# Shaping a minibinder against a ketosteroid isomerase-related protein

The starting design was a helical minibinder of 92 residues, modelled against a ketosteroid isomerase-related protein from Nitratireductor. All structures were predicted, and all effects on binding were computed from them rather than measured.

Target sequence: MSQLETRSLVERFLTALNAADWDAATTLVAEDAAIDLPGEERVIGADKLHWYLGQTGRQYRFHVSDLEILVSESGVRAAAEFTLTRNYVDSSDLPEQIRGQSVALQGAIMFEVDDGKITRMTRYERPAE

Starting binder sequence: SELRKVAKKLAEKFVEAFKTDKETAKKIARFLIFQAKAGNLSLVSITAKSIAKLDPKFVDVYNKYLGKPASSDVELAKELISFYEELLEELN

Predicted starting complex, target first:
């Protein structure tokens, strides 16, 4: 893939995530993609990612801002750096102290891409200082 | 909103509720276990440290699981989950 094609793919993926469009986001992810989330064993596949996004969406909406995308010379690897904001739903299912609260942290995702699809994503995060 | 302030509020309420309102304490622990399973480790870890700072009764269980740095995020998540699961057992 070219550097421009890779940048476009990552941008479309993150745009779909910001829209909470899990179907659009996971269409861009390979059926056998490696998914590494903080604290999780590696998970395989776009369908597993779709499930995780649905589960977390019951508790919060998230938003990626301050986006910087870096693409490798070959175009097969990329990194996104961003601010990740989690906006917790105002629901009696959550502890009172988190209801309707927004928390922000610094995040990054490392990507591998092939054949117009994301084949690996590894997410990192760090609290804002 | 600031992550550390939310973690402190969760920890303060957990410590208070552990003695006087077990259902609220369980709700907080279950929420934090879910957050750890969802990879939201910063909130969960800061809350655990705050709990141990607020009340010495939690220091031994904190040190049992979290007393030294984890070798990976996967291990940290497991240790955080174990910490809150042990506290849930004490509440039952």
């Amino acid at each position: 893939m070219s550097q421009l094609e890779t940048r476009s793919l990552v941008e479309r993926f993150l745009t779909a995530l910001n829209a909470a469009d899990w179907d659009a986001a996971t269409t861009l992810v390979a059926e056998d993609a490696a998914i590494d989330l903080p604290g999780e064993e590696r998970v395989i596949g776009a369908d597993k990612l779709h499930w995780y996004l649905g589960q977390t969406g019951r508790q919060y909406r998230f938003h990626v801002s301050d986006l910087e995308i870096l693409v490798s010379e070959s175009g097969v690897r990329a990194a996104a750096e961003f601010t990740l904001t989690r906006n917790y739903v105002d629901s009696s299912d959550l502890p009172e102290q988190i209801r309707g609260q927004s928390v922000a942290l610094q995040g990054a995702i490392m990507f591998e891409v092939d054949d117009g699809k994301i084949t690996r994503m590894t997410r990192y995060e760090r609290p804002a200082e | 909103s600031e992550l550390r302030k939310v973690a402190k509020k969760l920890a303060e309420k957990f410590v208070e509720a552990f003695k006087t309102d077990k259902e609220t304490a369980k709700k907080i622990a279950r929420f934090l276990i879910f957050q750890a399973k969802a990879g939201n480790l910063s909130l969960v870890s800061i809350t655990a440290k705050s709990i141990a700072k607020l009340d010495p009764k939690f220091v031994d269980v904190y040190n049992k699981y979290l007393g030294k740095p984890a070798s990976s995020d996967v291990e940290l998540a497991k240790e955080l989950i174990s910490f809150y699961e042990e506290l849930l057992e004490e509440l039952n």

The binder's first two helices lay against the target's Leu94, Pro95, Gln97, Ile98 and Val103. From helix 2, Phe31 reached target Gln59, Tyr88, Leu94, Pro95 and Ile98, while Gln35 hydrogen-bonded to target Gln59 and Tyr88. Helix 3 met target Gly39 and Pro127, and helix 5 rested beside the target's Gly39–Glu41 loop.

Each design was made from the current lead, the best so far, and compared with it. Residues belong to the binder unless assigned to the target.

## 1. Gln35→Met and Leu41→Val

Together, Gln35→Met and Leu41→Val were predicted to be highly damaging. In helix 2, methionine lay against target Gln59, Tyr60 and Tyr88 but lost glutamine's hydrogen bonds, a plausible cost beside polar groups. The shorter Val41, in helix 3, only grazed target Gly39.

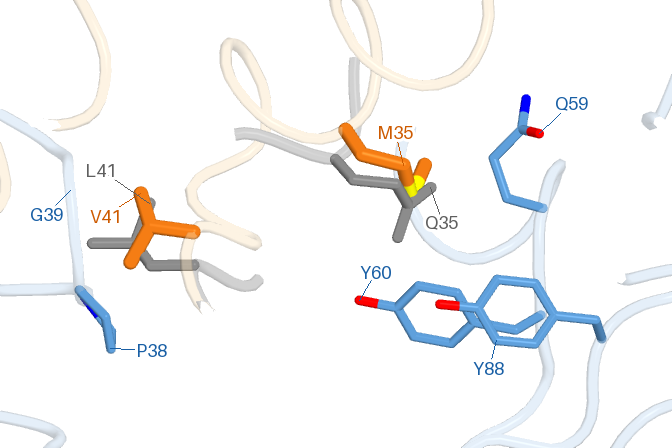
Gln35→Met and Leu41→Val near target Gly39, Gln59 and Tyr88, with old side chains gray, new ones orange and target residues blue. Throughout, dashed lines are the polar contacts of just the one model drawn; the text follows the consensus of the predictions, so the two can differ.

## 2. Phe31→Ile and Val74→Trp

The predicted effect of Phe31→Ile with Val74→Trp was strongly negative, and the complex could not be modelled reliably. Isoleucine may have underfilled the ring's largely hydrophobic site, or tryptophan may have crowded target Glu40 and Glu41.

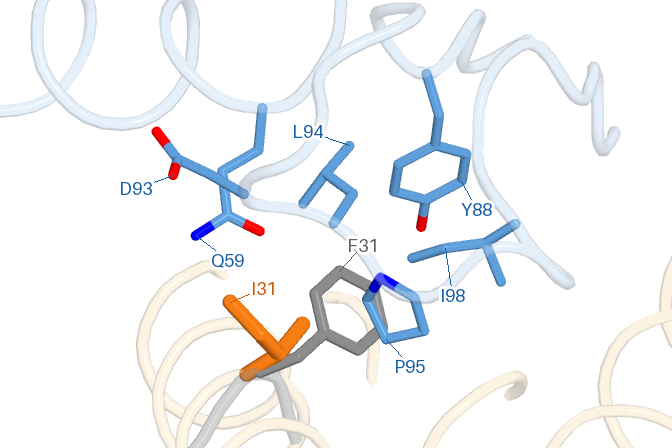
Phe31→Ile among target Tyr88, Leu94, Pro95 and Ile98.

## 3. Ser42→Trp and Leu43→Ala

Ser42→Trp and Leu43→Ala, both in helix 3, were expected to hurt greatly. No dependable binding arrangement emerged. Ser42 had sat against target Pro127, perhaps with too little room for an indole ring, while Leu43 had only brushed target Tyr88.

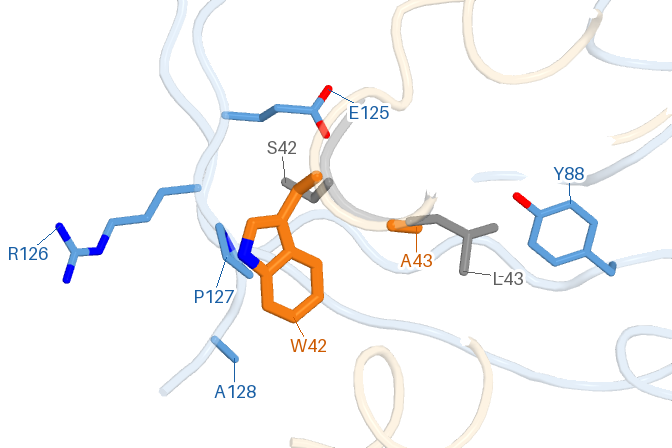
Ser42→Trp and Leu43→Ala, overlaid on the earlier design's pose, near target Tyr88 and Pro127.

## 4. Arg4→Leu and Leu10→Gln

In helix 1, Arg4→Leu with Leu10→Gln was predicted to be damaging. Gln10 kept target Gln97 but lost Pro95, whose nonpolar ring probably suited leucine better. Leu4 gave up arginine's faint contact with the target's C-terminus. Backbone hydrogen bonds appeared elsewhere, but Val6 and Val74 lost contacts.

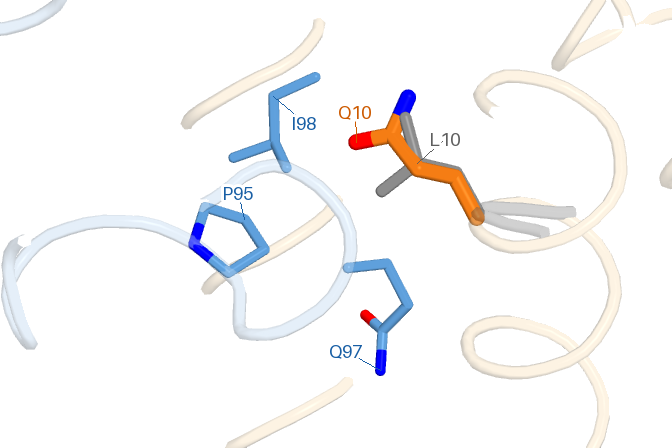
Leu10→Gln beside target Pro95, Gln97 and Ile98.

## 5. Lys9→Gln and Leu43→Phe

Combining Lys9→Gln with Leu43→Phe had a sharply negative predicted effect. Phe43 gained contact with target Ile98 and Val103, but Val6 lost target Ile98, and both Gln9 and Leu10 loosened from target Gln97. The new ring may have displaced helix 1.

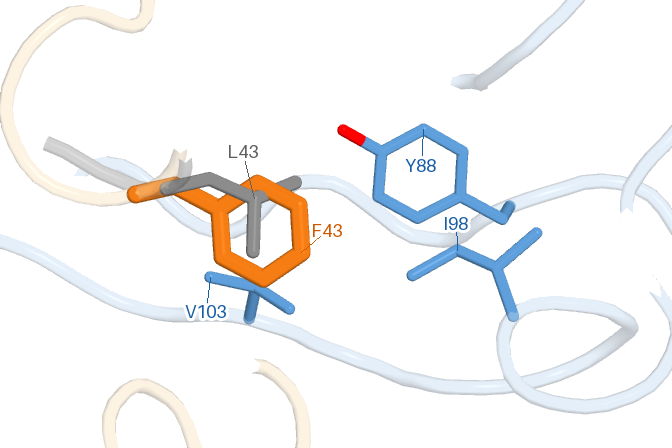
Leu43→Phe near target Tyr88, Ile98 and Val103.

## 6. Leu3→Met and Ile46→Leu

Leu3→Met with Ile46→Leu was predicted to be advantageous, and this design became the current lead. Met3 kept target Val103 and extended to Leu105 and Ala128, suggesting that a long, flexible side chain suited this nonpolar surface. Arg4 gained a hydrogen bond to the backbone of target Glu129, while Leu46 and Ser42 withdrew from target Pro127. The two changes were not tested separately.

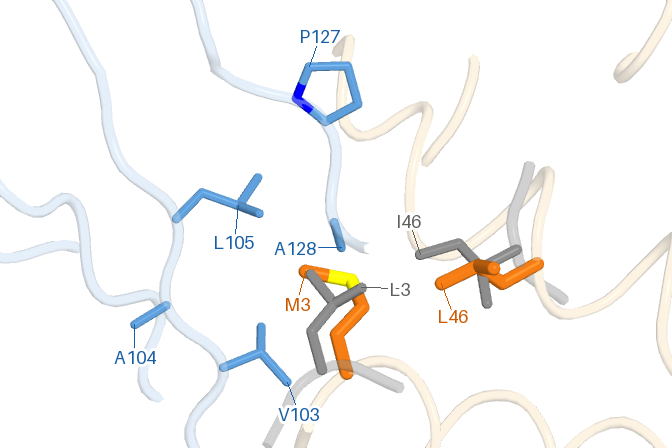
Leu3→Met and Ile46→Leu near target Val103, Leu105, Pro127 and Ala128.

## 7. Leu10→Phe and Phe31→Tyr

Leu10→Phe and Phe31→Tyr were expected to hurt severely, leaving the binder's placement uncertain. Both original residues had touched target Pro95. Enlarging them together may have crowded that spot, or tyrosine's hydroxyl may have been buried without a partner.

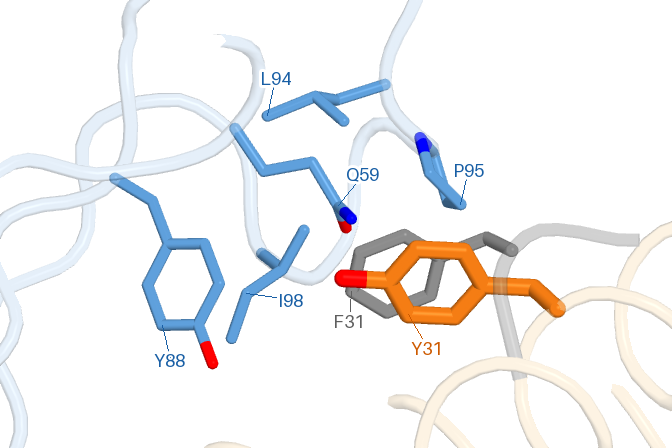
Phe31→Tyr among target Gln59, Tyr88, Pro95 and Ile98.

## 8. Val6→Leu and Phe34→Ile

For Val6→Leu with Phe34→Ile, the predicted effect was negative. Leu6 made firmer contact with target Ile98 and Gln101, but Ile34, in helix 2, kept only target Gln59 and lost Gln55 and Thr56. That reduced coverage of the target helix may have outweighed the gain.

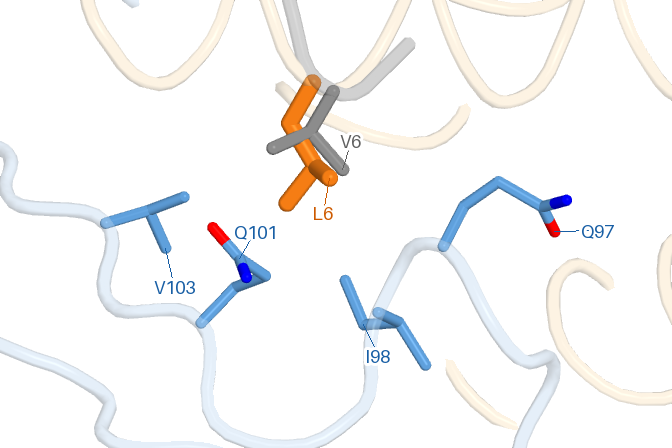
Val6→Leu near target Gln97, Ile98, Gln101 and Val103.

## 9. Glu2→Asp and Ala38→Gly

Glu2→Asp and Ala38→Gly were predicted to be tolerated, and the current lead stayed in place. Asp2 was as peripheral as glutamate had been. In the loop after helix 2, Gly38 preserved the hydrogen bond to target Tyr52, which used the binder's backbone and needed no side chain.

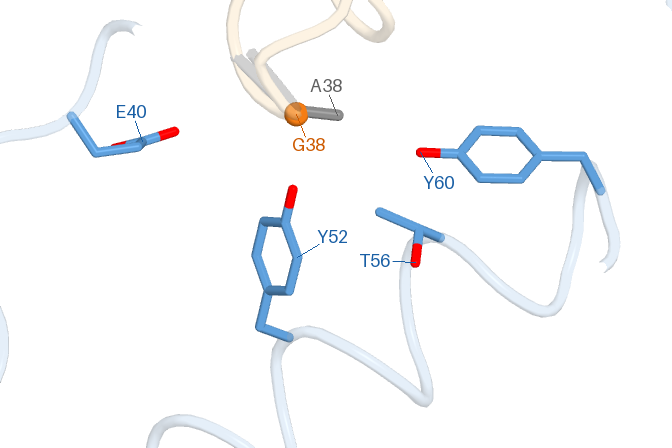
Ala38→Gly near target Tyr52, Thr56 and Tyr60.

## 10. Gly39→Tyr and Ala77→Gly

The pairing of Gly39→Tyr and Ala77→Gly was predicted to be very damaging. Tyr39 added contacts with target Pro38, Tyr52 and Arg123, whereas Gly77 largely lost target Gly39 and Met3 lost target Ala128. Tyrosine may have strained a loop suited to glycine, or the new glycine may have weakened helix 5.

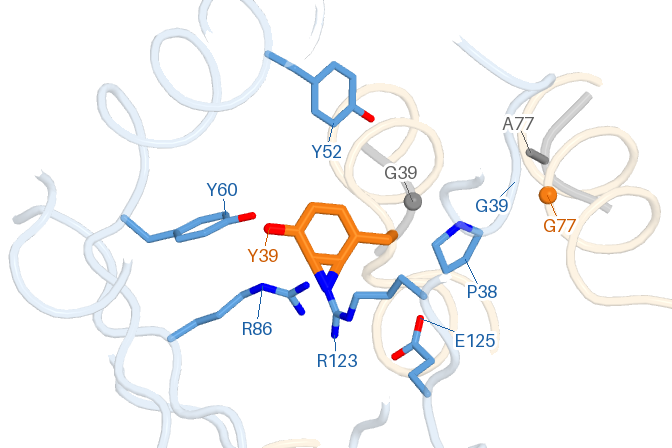
Gly39→Tyr and Ala77→Gly near target Pro38, Gly39, Tyr52 and Arg123.

## 11. Phe31→Met and Asp73→Glu

Phe31→Met with Asp73→Glu had a strongly negative predicted effect, and no trustworthy complex resulted. Asp73, in helix 5, had only skimmed target Gly39, so suspicion fell mainly on position 31. Methionine, although hydrophobic, lacked phenylalanine's broad, rigid face.

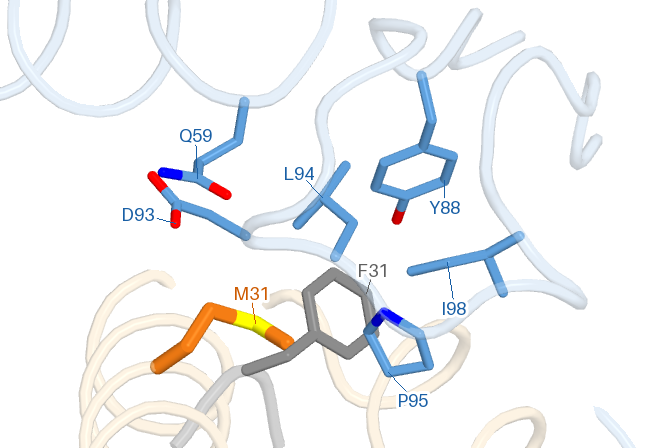
Phe31→Met among target Tyr88, Leu94, Pro95 and Ile98.

## 12. Phe31→Trp and Lys37→Asn

Phe31→Trp and Lys37→Asn were expected to hurt considerably. Trp31 hydrogen-bonded to target Gln59 but lost Leu94, and Lys27 slipped from target Asp93 and Leu94. Position 37 stayed marginal. The larger ring may have fitted poorly against this target loop.

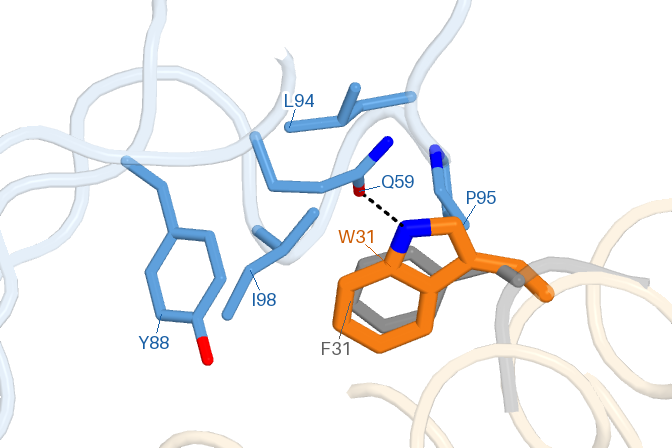
Phe31→Trp among target Gln59, Tyr88, Leu94 and Pro95.

## 13. Glu2→Gln, Lys27→Arg, Phe31→Thr and Asp73→Trp

Taken together, Glu2→Gln, Lys27→Arg, Phe31→Thr and Asp73→Trp were predicted to be severely damaging. The binder could not be positioned with any certainty. Small, polar threonine probably left the phenylalanine site unfilled, and arginine kept a positive charge where Lys27 had lain near target Arg99. No single change could be blamed.

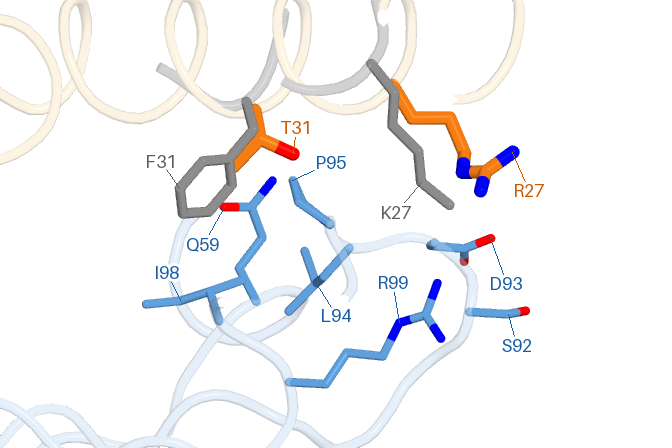
Phe31→Thr and Lys27→Arg, overlaid on the earlier design's pose, near target Ser92, Leu94, Pro95 and Arg99.

## 14. Ala38→Phe and Ser42→Asp

Ala38→Phe with Ser42→Asp was expected to help, and both changes passed into the current lead. Phe38 kept the backbone hydrogen bond to target Tyr52 and laid its ring against target Trp51, Tyr52, Gln55 and Thr56. Asp42 retained serine's bond to the backbone of target Ala128 and touched Pro127. Covering the aromatic patch was the likelier benefit, though it was not isolated.

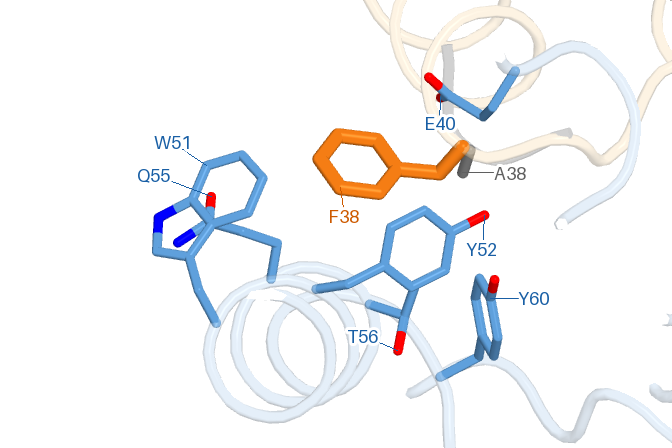
Ala38→Phe beside target Trp51, Tyr52, Gln55 and Thr56.

## 15. Phe34→Met and Leu43→Ile

The predicted effect of Phe34→Met with Leu43→Ile was about neutral, so neither was carried forward. Met34 lost target Gln55 and only brushed Gln59, while Ile43 remained peripheral. Phe38 left target Trp51 for Gln59 and Tyr60, perhaps compensating. A ring at position 34 thus appeared dispensable in this setting.

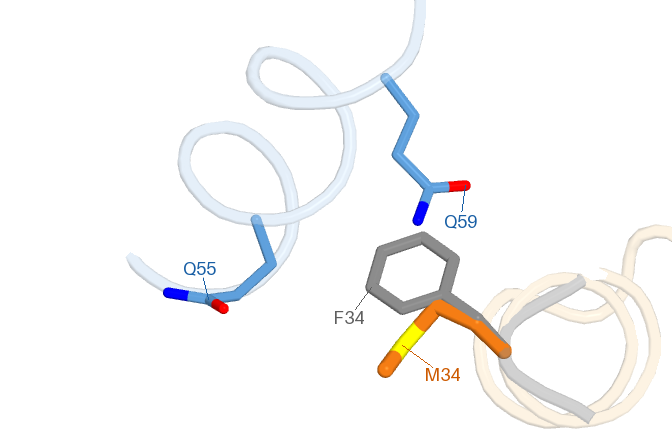
Phe34→Met near target Gln55 and Gln59.

## 16. Leu10→Gly and Gln35→Thr

Leu10→Gly and Gln35→Thr were predicted to do major damage, with no reliable model of the complex. Glycine removed the side chain that had met target Pro95 and Gln97, and it favors helices poorly. Threonine was probably too short to reproduce glutamine's hydrogen bonds.

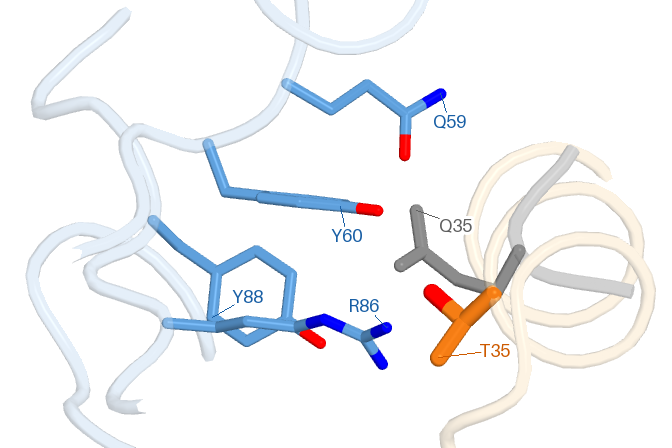
Gln35→Thr near target Gln59, Tyr60 and Tyr88.

## 17. Leu41→Arg and Leu43→Lys

For Leu41→Arg with Leu43→Lys, the prediction was strongly negative and the binding arrangement unresolved. Both leucines had touched the target only lightly, so lost contacts explained little. The charges may have disturbed the binder's own core, or Lys43 may have been repelled by target Arg86.

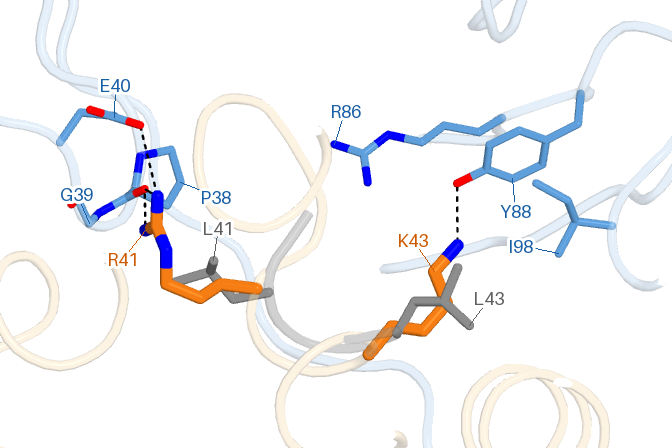
Leu41→Arg and Leu43→Lys near target Gly39, Arg86 and Ile98.

## 18. Glu2→Lys, Asn40→Gly, Asp42→Ser and Glu79→Arg

The combination of Glu2→Lys, Asn40→Gly, Asp42→Ser and Glu79→Arg was predicted to be advantageous and became the current lead. Lys2 hydrogen-bonded to the backbone of target Ser102. The restored Ser42 bonded to target Glu125, a partner aspartate would tend to repel. Gly40 gave up asparagine's bonds to target Tyr60 and Arg86, but may have let the loop resettle: the backbones of Phe38 and Gly39 now bonded to target Tyr60 and Tyr52, respectively. Arg79 made no lasting contact. The gain belonged to the set as a whole.

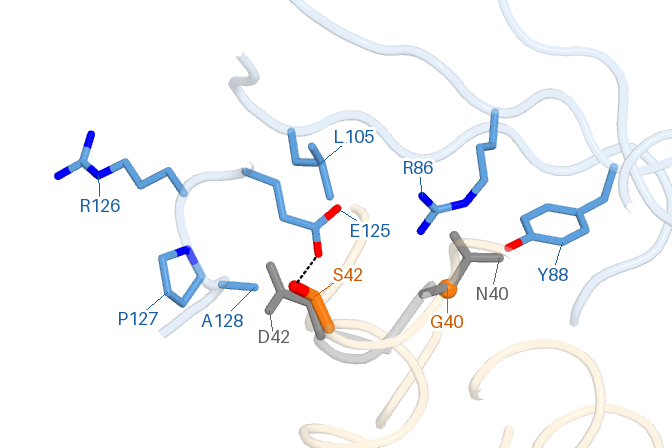
Asp42→Ser and Asn40→Gly near target Arg86, Glu125 and Ala128.

## 19. Phe38→Arg and Val74→Phe

Phe38→Arg with Val74→Phe was expected to hurt badly. Arg38 formed a salt bridge with target Glu40 and hydrogen bonds to Gln55 and Thr56, but left Trp51. Phe74 only skimmed the target loop that valine had rested against, and Met3, Arg4 and Val6 lost contacts. The polar gains apparently did not repay the poorer fit.

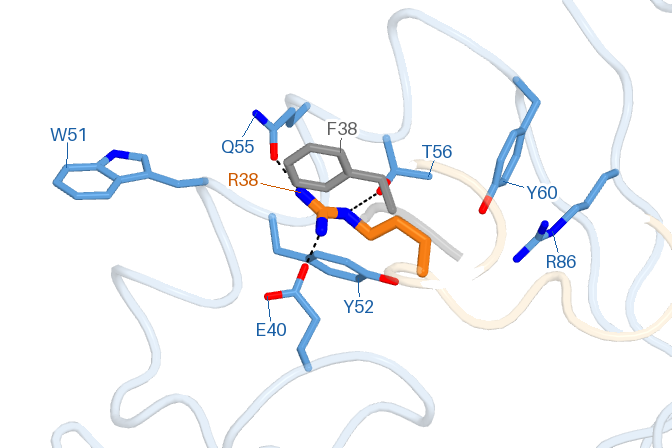
Phe38→Arg near target Glu40, Trp51, Tyr52 and Gln55.

## The resulting binder

Design 18 was the best overall, with a confidently modelled interface and a large predicted advantage over the start. It carried Glu2→Lys, Leu3→Met, Ala38→Phe, Asn40→Gly, Ile46→Leu and Glu79→Arg.

Final binder sequence: SKMRKVAKKLAEKFVEAFKTDKETAKKIARFLIFQAKFGGLSLVSLTAKSIAKLDPKFVDVYNKYLGKPASSDVELAKRLISFYEELLEELN

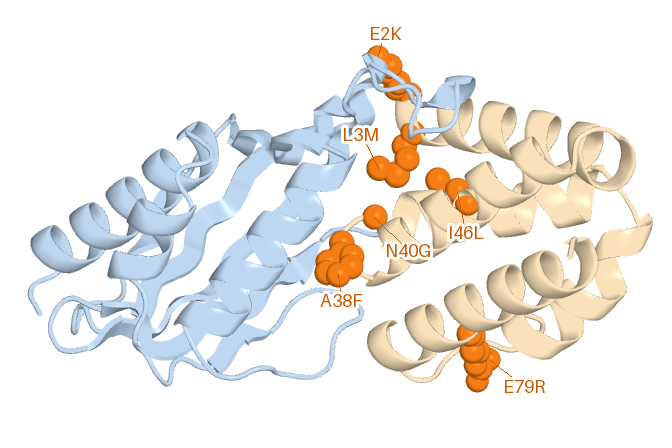
The final complex, with the target pale blue, the binder pale orange and side chains that differ from the start as orange spheres.

## What this target wants from a binder

Because changes always came in groups, preferences at single positions remain inferences. At the center, the predictions favored Phe31 against target Tyr88, Leu94, Pro95 and Ile98; every design replacing it fared far worse, whether the substitute was smaller, larger or more polar. Beside it, they favored a medium aliphatic Leu10 on target Pro95, and Gln35 with the reach to hydrogen-bond to target Gln59 and Tyr88.

Around that center, they favored a flexible, hydrophobic Met3 over target Val103 and Leu105, and an aromatic Phe38 against target Trp51 and Tyr52. The best model also had glycines at 39 and 40, a small, polar Ser42 facing target Glu125, and compact Val74 and Ala77 along the target's Gly39–Glu41 loop. Positions 2 and 34 allowed some variation.

The predictions argued against bulky rings at 39, 42, 43 and 74, positive charges replacing Leu41 and Leu43, and new contacts gained at the expense of established ones.